Q: A tryptophan sits among the hydrophobic side chains on the strands of this site. What protein is it part of, and what is the binder?

A: The target is a pyrrolo-quinoline quinone repeat domain-containing protein from Planctomycetota, possibly just one domain of it. The binder is a 63-residue minibinder. All structures and binding effects here are computed, not measured.

Q: Here is the target: MIYTGQGRGTRAVKIEKKGDGFAAEELWSNEKLGTGYNTPVLKDGLLFGVSQRGNLFCMNARTGAEAWTDATRRGRGFAAVLDAGSVILALPDNSELIAFEPSEKEYAELARIKVADTPTYAHPVIAGKRIFVRDQDTLAMWTFE

And the starting binder: SEPFEREVDGNLYTEFRLEQAEAFLEQLWAELRADPGSEDIRLAIRVVEEAIAEMRERRARNQ

Co-folded model of the target and the binder:
Amino acid sequence: MIYTGQGRGTRAVKIEKKGDGFAAEELWSNEKLGTGYNTPVLKDGLLFGVSQRGNLFCMNARTGAEAWTDATRRGRGFAAVLDAGSVILALPDNSELIAFEPSEKEYAELARIKVADTPTYAHPVIAGKRIFVRDQDTLAMWTFE
Amino acid sequence: SEPFEREVDGNLYTEFRLEQAEAFLEQLWAELRADPGSEDIRLAIRVVEEAIAEMRERRARNQ
């Protein structure tokens, strides 16, 4: 189980049932890296998220080690982050939809589209190879293969 | 008119306004007829239908 958010770093905890209750064992902790106000994506042993400072990052989910942090600040840590199969999607509160590679090696941005002039509530929906993001005036869609 | 489209590394990004979304909905129904058990196509149809309804409602308020 992964705990992260609010700029408080990231912890991995194993929870086991013992008798009538539960016991928790910390597997690792990284106090320097974690999300702001978003749920990270866990994919192939990697965590992808947006830090409280608005930086996209990747972390090894087994060890808690930082793989990379992109230096570009994208809003203030509010975001939607989504596993889209061949790409990761992020919609930080600066209202730019970003697609990037799910890679441990480096941040590799594939596309970036501004979907609104103001912060959005964006609620991406994955339907097979299609990802939809709505605004009141437009419907945006990614088609992946 | 044509929706805005952009290709990046073999992946396609498309923006629909109301009329393009209506046309795309017809394409999705054709896809579902060819693959009637697809839950992915059914979900896509629902999403596009909801977007169209919101766009129509917004257009009506602004008149």

How do they meet?

A: The binder's second strand pairs with target residues L139 to T143, a stretch that includes that tryptophan, W142. Its second helix lies across V125, F132 and L139. Mutations are always in the binder, and any residue numbered above 63 is the target's.

Q: Is predicted binding preserved, improved or reduced following Y13F?

A: Improved, so this becomes the working design. On the second strand, tyrosine touches the target's I113, A140 and W142. Phenylalanine touches I113, V115 and A140, while binder R6 gains a hydrogen bond to the K114 backbone. This hydrophobic patch probably suits a ring without a polar hydroxyl.

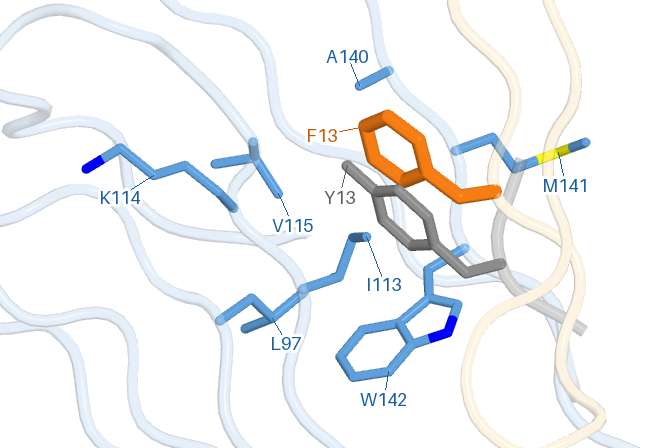
Y13F near target I113, V115, A140 and W142, with the old side chain gray, the new one orange and target residues blue. These views use one predicted model apiece and draw its polar contacts as dashes; only those that persist from model to model count as bonds in the text.

Q: L12R+A51Q: keep or toss?

A: Keep both; predicted binding improves. Strand position 12 holds its backbone hydrogen bond to T143 with either residue. On the second helix, A51 only touches L139, whereas glutamine also lies against R134 and hydrogen-bonds to the backbone of D135 and T138. Binder V8 gains hydrophobic contacts, though R6 loses its contacts and E54 its salt bridge to R134. The amide reaching the target's loop is a plausible cause, but neither mutation is tried alone.

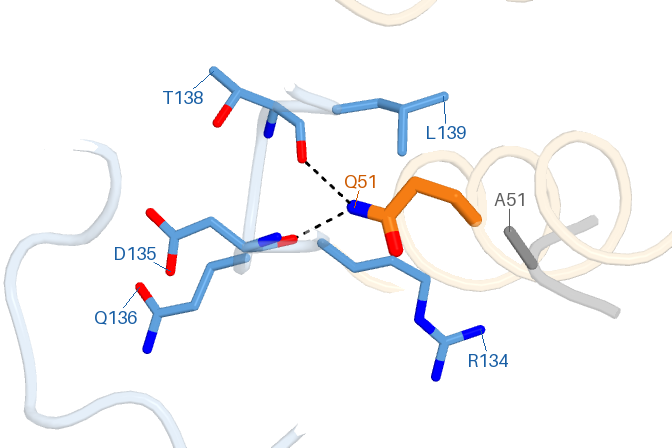
A51Q beside target R134, D135, T138 and L139.

Q: Were the binder to carry D9N, how would it fare?

A: Likely worse than the working design, so it is dropped. In the loop between the binder's strands, aspartate hydrogen-bonds to the target's S86 and touches L110. Asparagine turns to L110 and A111 instead, bonding to the L110 backbone. Binder N11 also loses S86, and V8 loses L110 and W142, suggesting that the loop slips.

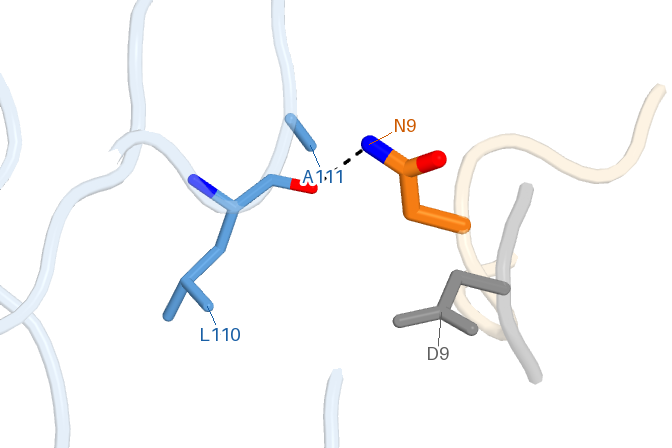
D9N near target L110 and A111, with the old binder laid onto the new pose.

Q: Is the D9N+E15R+A44S variant predicted to bind more tightly than the working design?

A: Yes, and all three carry forward. This time N9 keeps hydrogen bonds to S86 and touches V87 and L110. On the second strand, R15 retains the glutamate's contact with T138 and adds a hydrogen bond to the K114 backbone. Helix position 44 meets F132 as either alanine or serine. Since D9N alone does worse, the gain probably depends on one or both companions, perhaps through arginine's long reach.

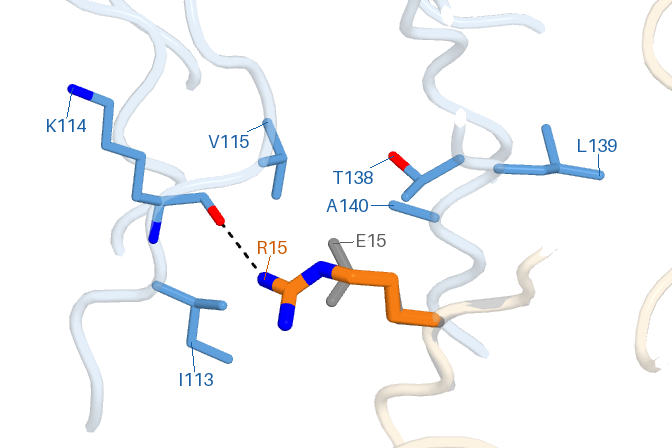
E15R near target K114 and T138.

Q: What happens to predicted binding following V48K?

A: It is greatly reduced, and valine stays. From the second helix, V48 rests against the target's F132 and L139; lysine keeps only F132. Binder E50 loses its salt bridge to R134, although E54 gains one, and Q51 loses its bond to D135. A charge on this hydrophobic surface probably unsettles the helix.

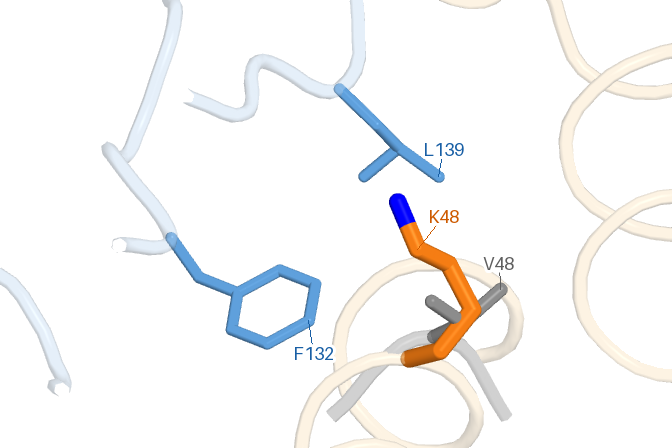
V48K beside target F132 and L139.

Q: Keep or toss V8F?

A: Toss; predicted binding worsens. On the first strand, valine touches the target's L110, A111 and W142. Phenylalanine adds A99, but neighboring N9 loses V87, L110 and a hydrogen bond to S86. The larger ring may win its contact by displacing the loop.

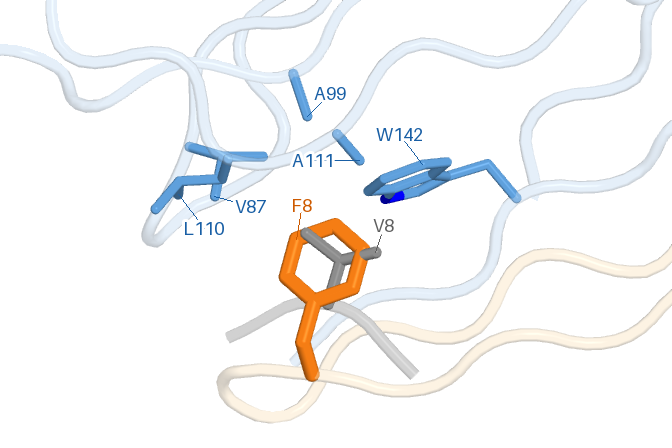
V8F among target A99, L110, A111 and W142.

Q: How would a binder carrying F13V+M55H fare?

A: Likely far worse, so neither is kept. In the working design, F13 spans the target's L97, I113, V115, A140 and W142, while valine reaches only I113 and W142. On the second helix, M55 touches D137 and T138, but histidine keeps only D137. Binder N9 also loses bonds to S86. An underfilled patch at position 13 is a reasonable suspect, though histidine may contribute.

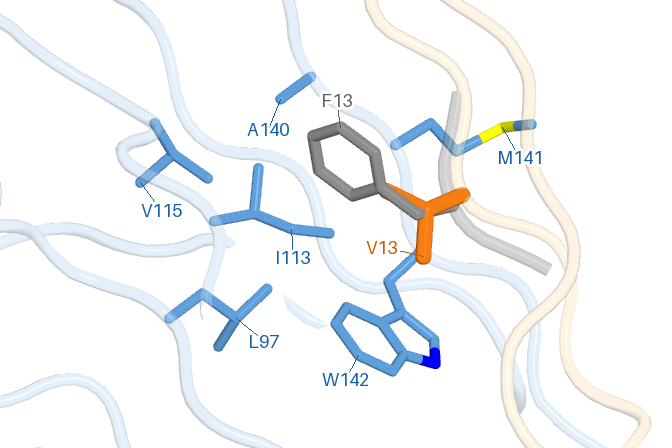
F13V near target L97, I113, V115, A140 and W142.

Q: Does L28R+E50S+E54Q tighten predicted binding?

A: No, it is much weaker, and the set is discarded. L28, on the first helix, only grazes the target's R130, and arginine there brings two positive charges together. On the second helix, S50 gives up the salt bridge to R134, while Q54 hydrogen-bonds to that arginine, which E54 scarcely reaches. Repulsion and the lost bridge could both matter.

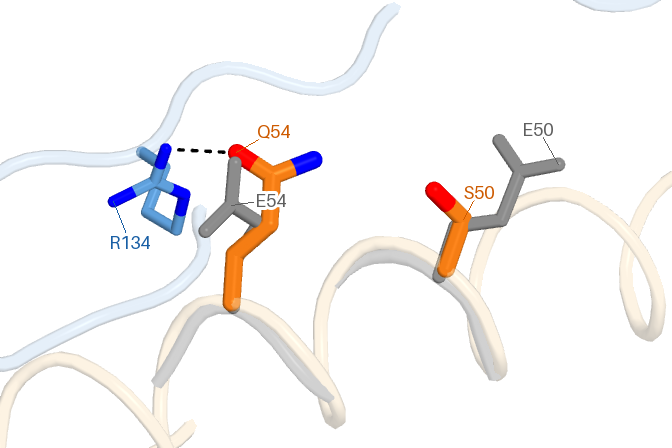
E54Q and E50S near target R134, with the old binder laid onto the new pose.

Q: Is predicted binding preserved, improved or reduced following R17N+E50T?

A: Preserved, and the working design stays as it is. Loop residue R17 only brushes the target's D137 and T138, and asparagine makes no lasting contact. T50 gives up the R134 salt bridge. That bridge therefore seems dispensable and is unlikely to explain the previous round's drop by itself.

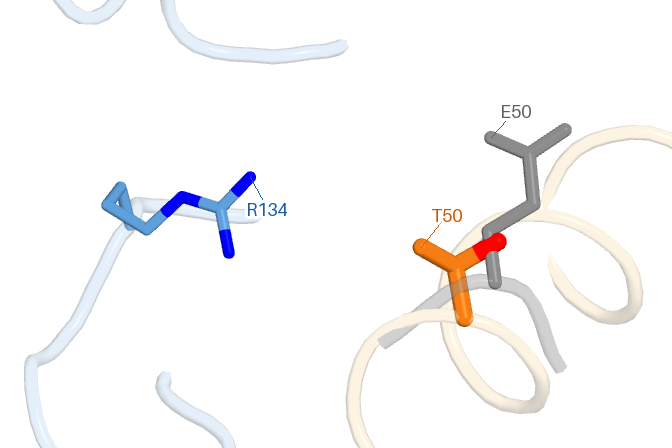
E50T near target R134.

Q: D40E+L43S: keep or toss?

A: Toss; binding is predicted to worsen. Both sit early in the second helix. D40 touches the target's A127 and G128 and hydrogen-bonds to the G128 backbone. The longer glutamate bonds to the K129 backbone instead and loses A127. L43 covers V125 and A127, but serine keeps only A127. Reduced hydrophobic cover may be the cost, despite a new bond from binder S44 to R130.

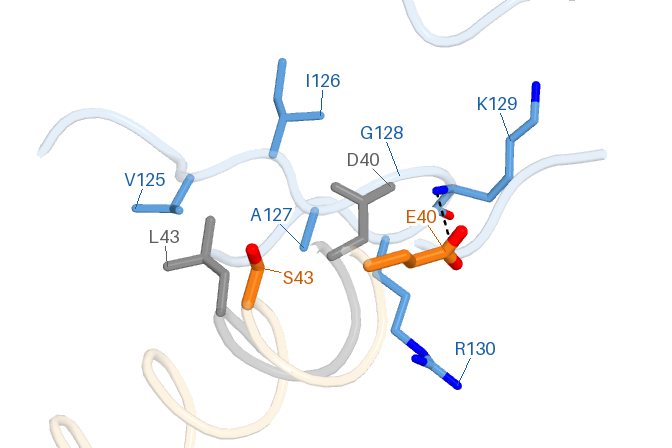
D40E and L43S beside target V125, A127, G128 and K129.

Q: Were the binder to carry R12N+D40L+R58Y, how would it compare?

A: Likely far worse, so all are dropped. N12 retains the backbone pairing with the target's T143. L40 still touches A127 and G128, but its side chain cannot hydrogen-bond. Late in the second helix, R58 hydrogen-bonds to Q136 and forms a salt bridge with D137; tyrosine merely lies against them. Binder N9 loses bonds to S86 too. These polar losses offer an explanation without singling out one mutation.

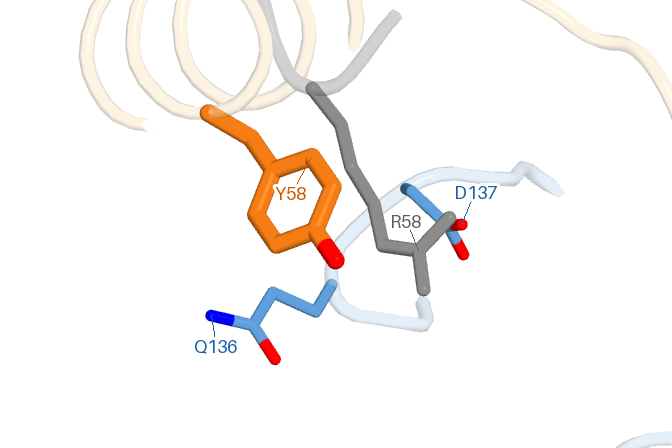
R58Y beside target Q136 and D137.

Q: Is N11L+R12Y+L28Y predicted to bind more tightly?

A: No, far more weakly, and it is set aside. In the working design, strand residue N11 hydrogen-bonds to the target's A84 backbone and touches W142 and F144, R12 pairs with T143, and L28 grazes R130. The variant cannot be placed reliably on the target, so there are no new contacts to explain the drop.

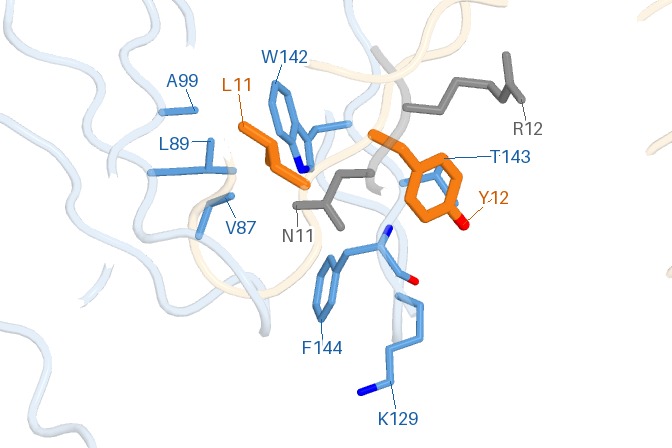
N11L and R12Y near target W142, T143 and F144, with the variant laid onto the earlier design's pose.

Q: What does F13A+F16W+Q51L do to predicted binding?

A: It reduces it sharply, so none is kept. The variant's position on the target is too uncertain to read contacts from. Chemically, alanine removes the ring from the I113 patch, tryptophan adds bulk where strand residue F16 meets L139 and M141, and leucine cannot make Q51's side-chain hydrogen bonds. Any of these could be responsible.

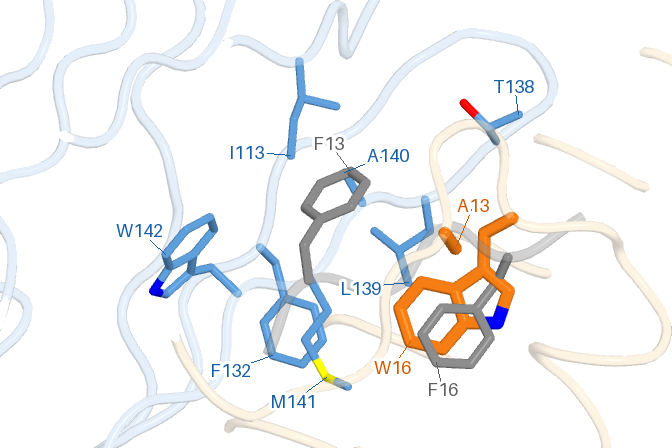
F13A and F16W near target I113, L139, A140 and M141, with the variant laid onto the earlier design's pose.

Q: Keep or toss R6I+T14I?

A: Toss; predicted binding worsens. On the first strand, R6 only skims target residues L110 to I113, whereas isoleucine settles against I113. Position 14 keeps its backbone bond to M141. Elsewhere, binder V8 loses A111, and N9 loses L110 and a bond to S86, while N11 gains bonds to S86 and W142. The mutated residues' own contacts do not explain the decline.

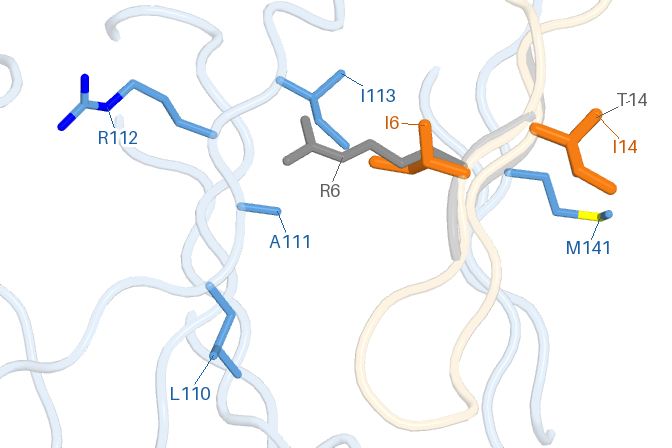
T14I and R6I near target M141 and I113.

Q: How would the binder fare with L43F?

A: Likely on par with the working design, which keeps leucine. Phenylalanine retains the target's V125 and A127 and adds I126, while binder V47 loses V125. The position seems to accept a larger hydrophobic group without a net gain.

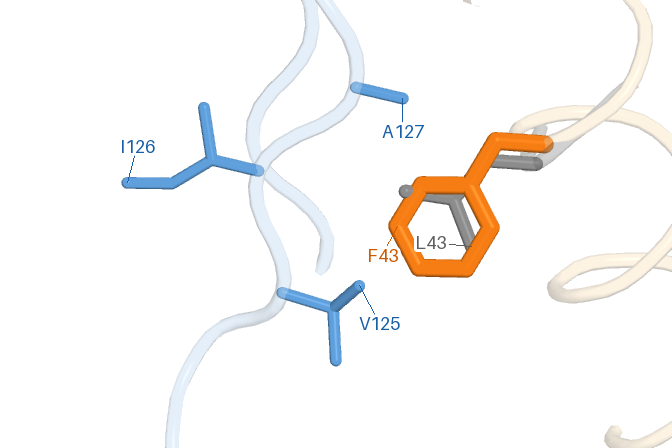
L43F against target V125, I126 and A127.

Q: Does L28F give tighter predicted binding?

A: No, much weaker, so leucine stays. Where L28 just grazes the target's R130, phenylalanine presses against R130 and M141. Binder F16 loses M141, D40 loses A127, and N11 loses its bond to A84. The ring may crowd out existing contacts. Arginine and tyrosine here also appear in much weaker variants, consistent with limited room.

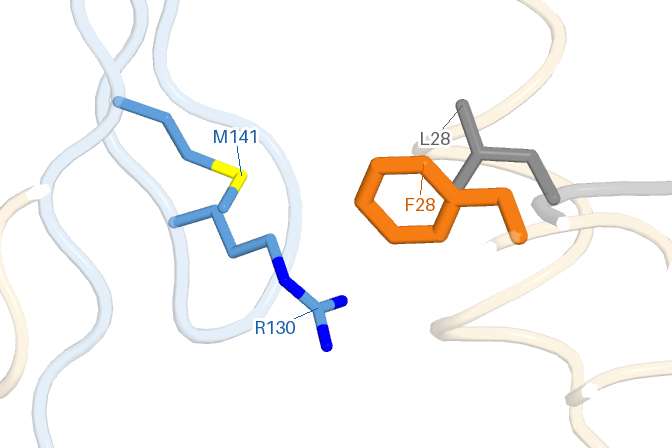
L28F beside target R130 and M141.

Q: Is predicted binding preserved, improved or reduced following F13W+R15E+M55I?

A: Greatly reduced, and the working design is unchanged. W13 gains the target's M141 but loses L97. E15 gives up the K114 hydrogen bond and T138 contact, and I55 loses T138 as well. Binder V8 and N9 also shift their contacts. An oversized ring and a looser hold around T138 are both plausible causes.

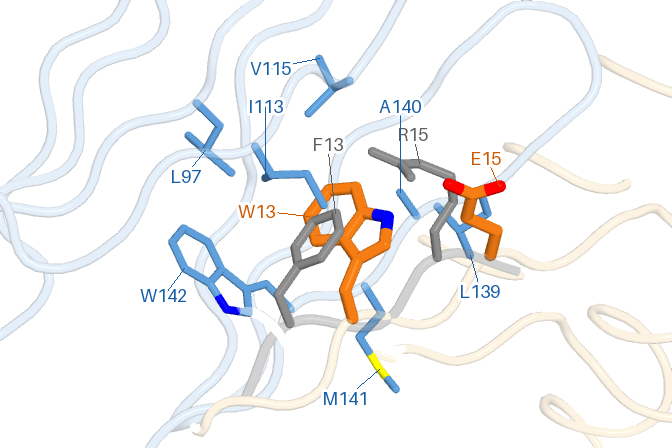
F13W and R15E near target L97, I113, L139, A140 and M141.

Q: Which design comes out best overall?

A: The one from round four, carrying D9N+L12R+Y13F+E15R+A44S+A51Q. It is predicted to bind far better than the start, with a confidently modelled interface.

Its sequence is: SEPFEREVNGNRFTRFRLEQAEAFLEQLWAELRADPGSEDIRLSIRVVEEQIAEMRERRARNQ

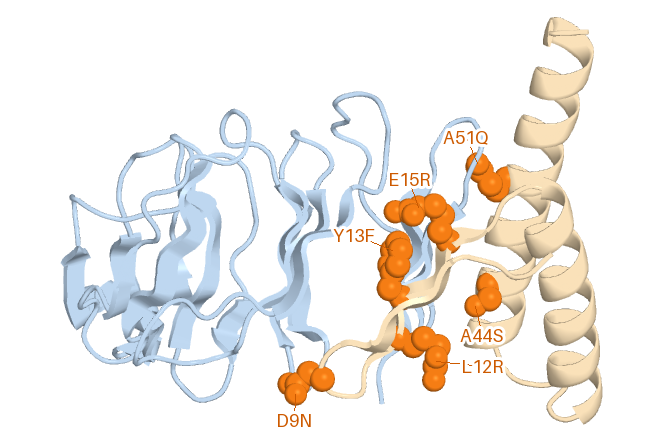
The final complex, with the target pale blue, the binder pale orange and side chains that differ from the start as orange spheres.

Q: What does this target want from a binder?

A: The predictions favor a strand whose positions 12, 14 and 16 pair with the target's backbone at T143, M141 and L139, flanked by well-fitted hydrophobic side chains. That means phenylalanine at 13 for the patch around I113, a compact valine at 8 beside W142, and valine at 48 against F132 and L139. Binder F16, F24 and V47 complete the cover, and position 43 accepts leucine or phenylalanine.

Around the edges, they favor polar side chains that reach the target's backbone or complement its charges: R15 to K114, D40 to G128, Q51 to D135 and T138, and R58 to D137, with the loop at position 9 held against S86. Support for these comes mostly from combined mutations, and the E50 salt bridge appears optional.

They argue against a positive charge at 48, larger residues at 8 or 28 and, less certainly, shrinking or enlarging F13. An added contact tends to bring no predicted benefit when it displaces those around it.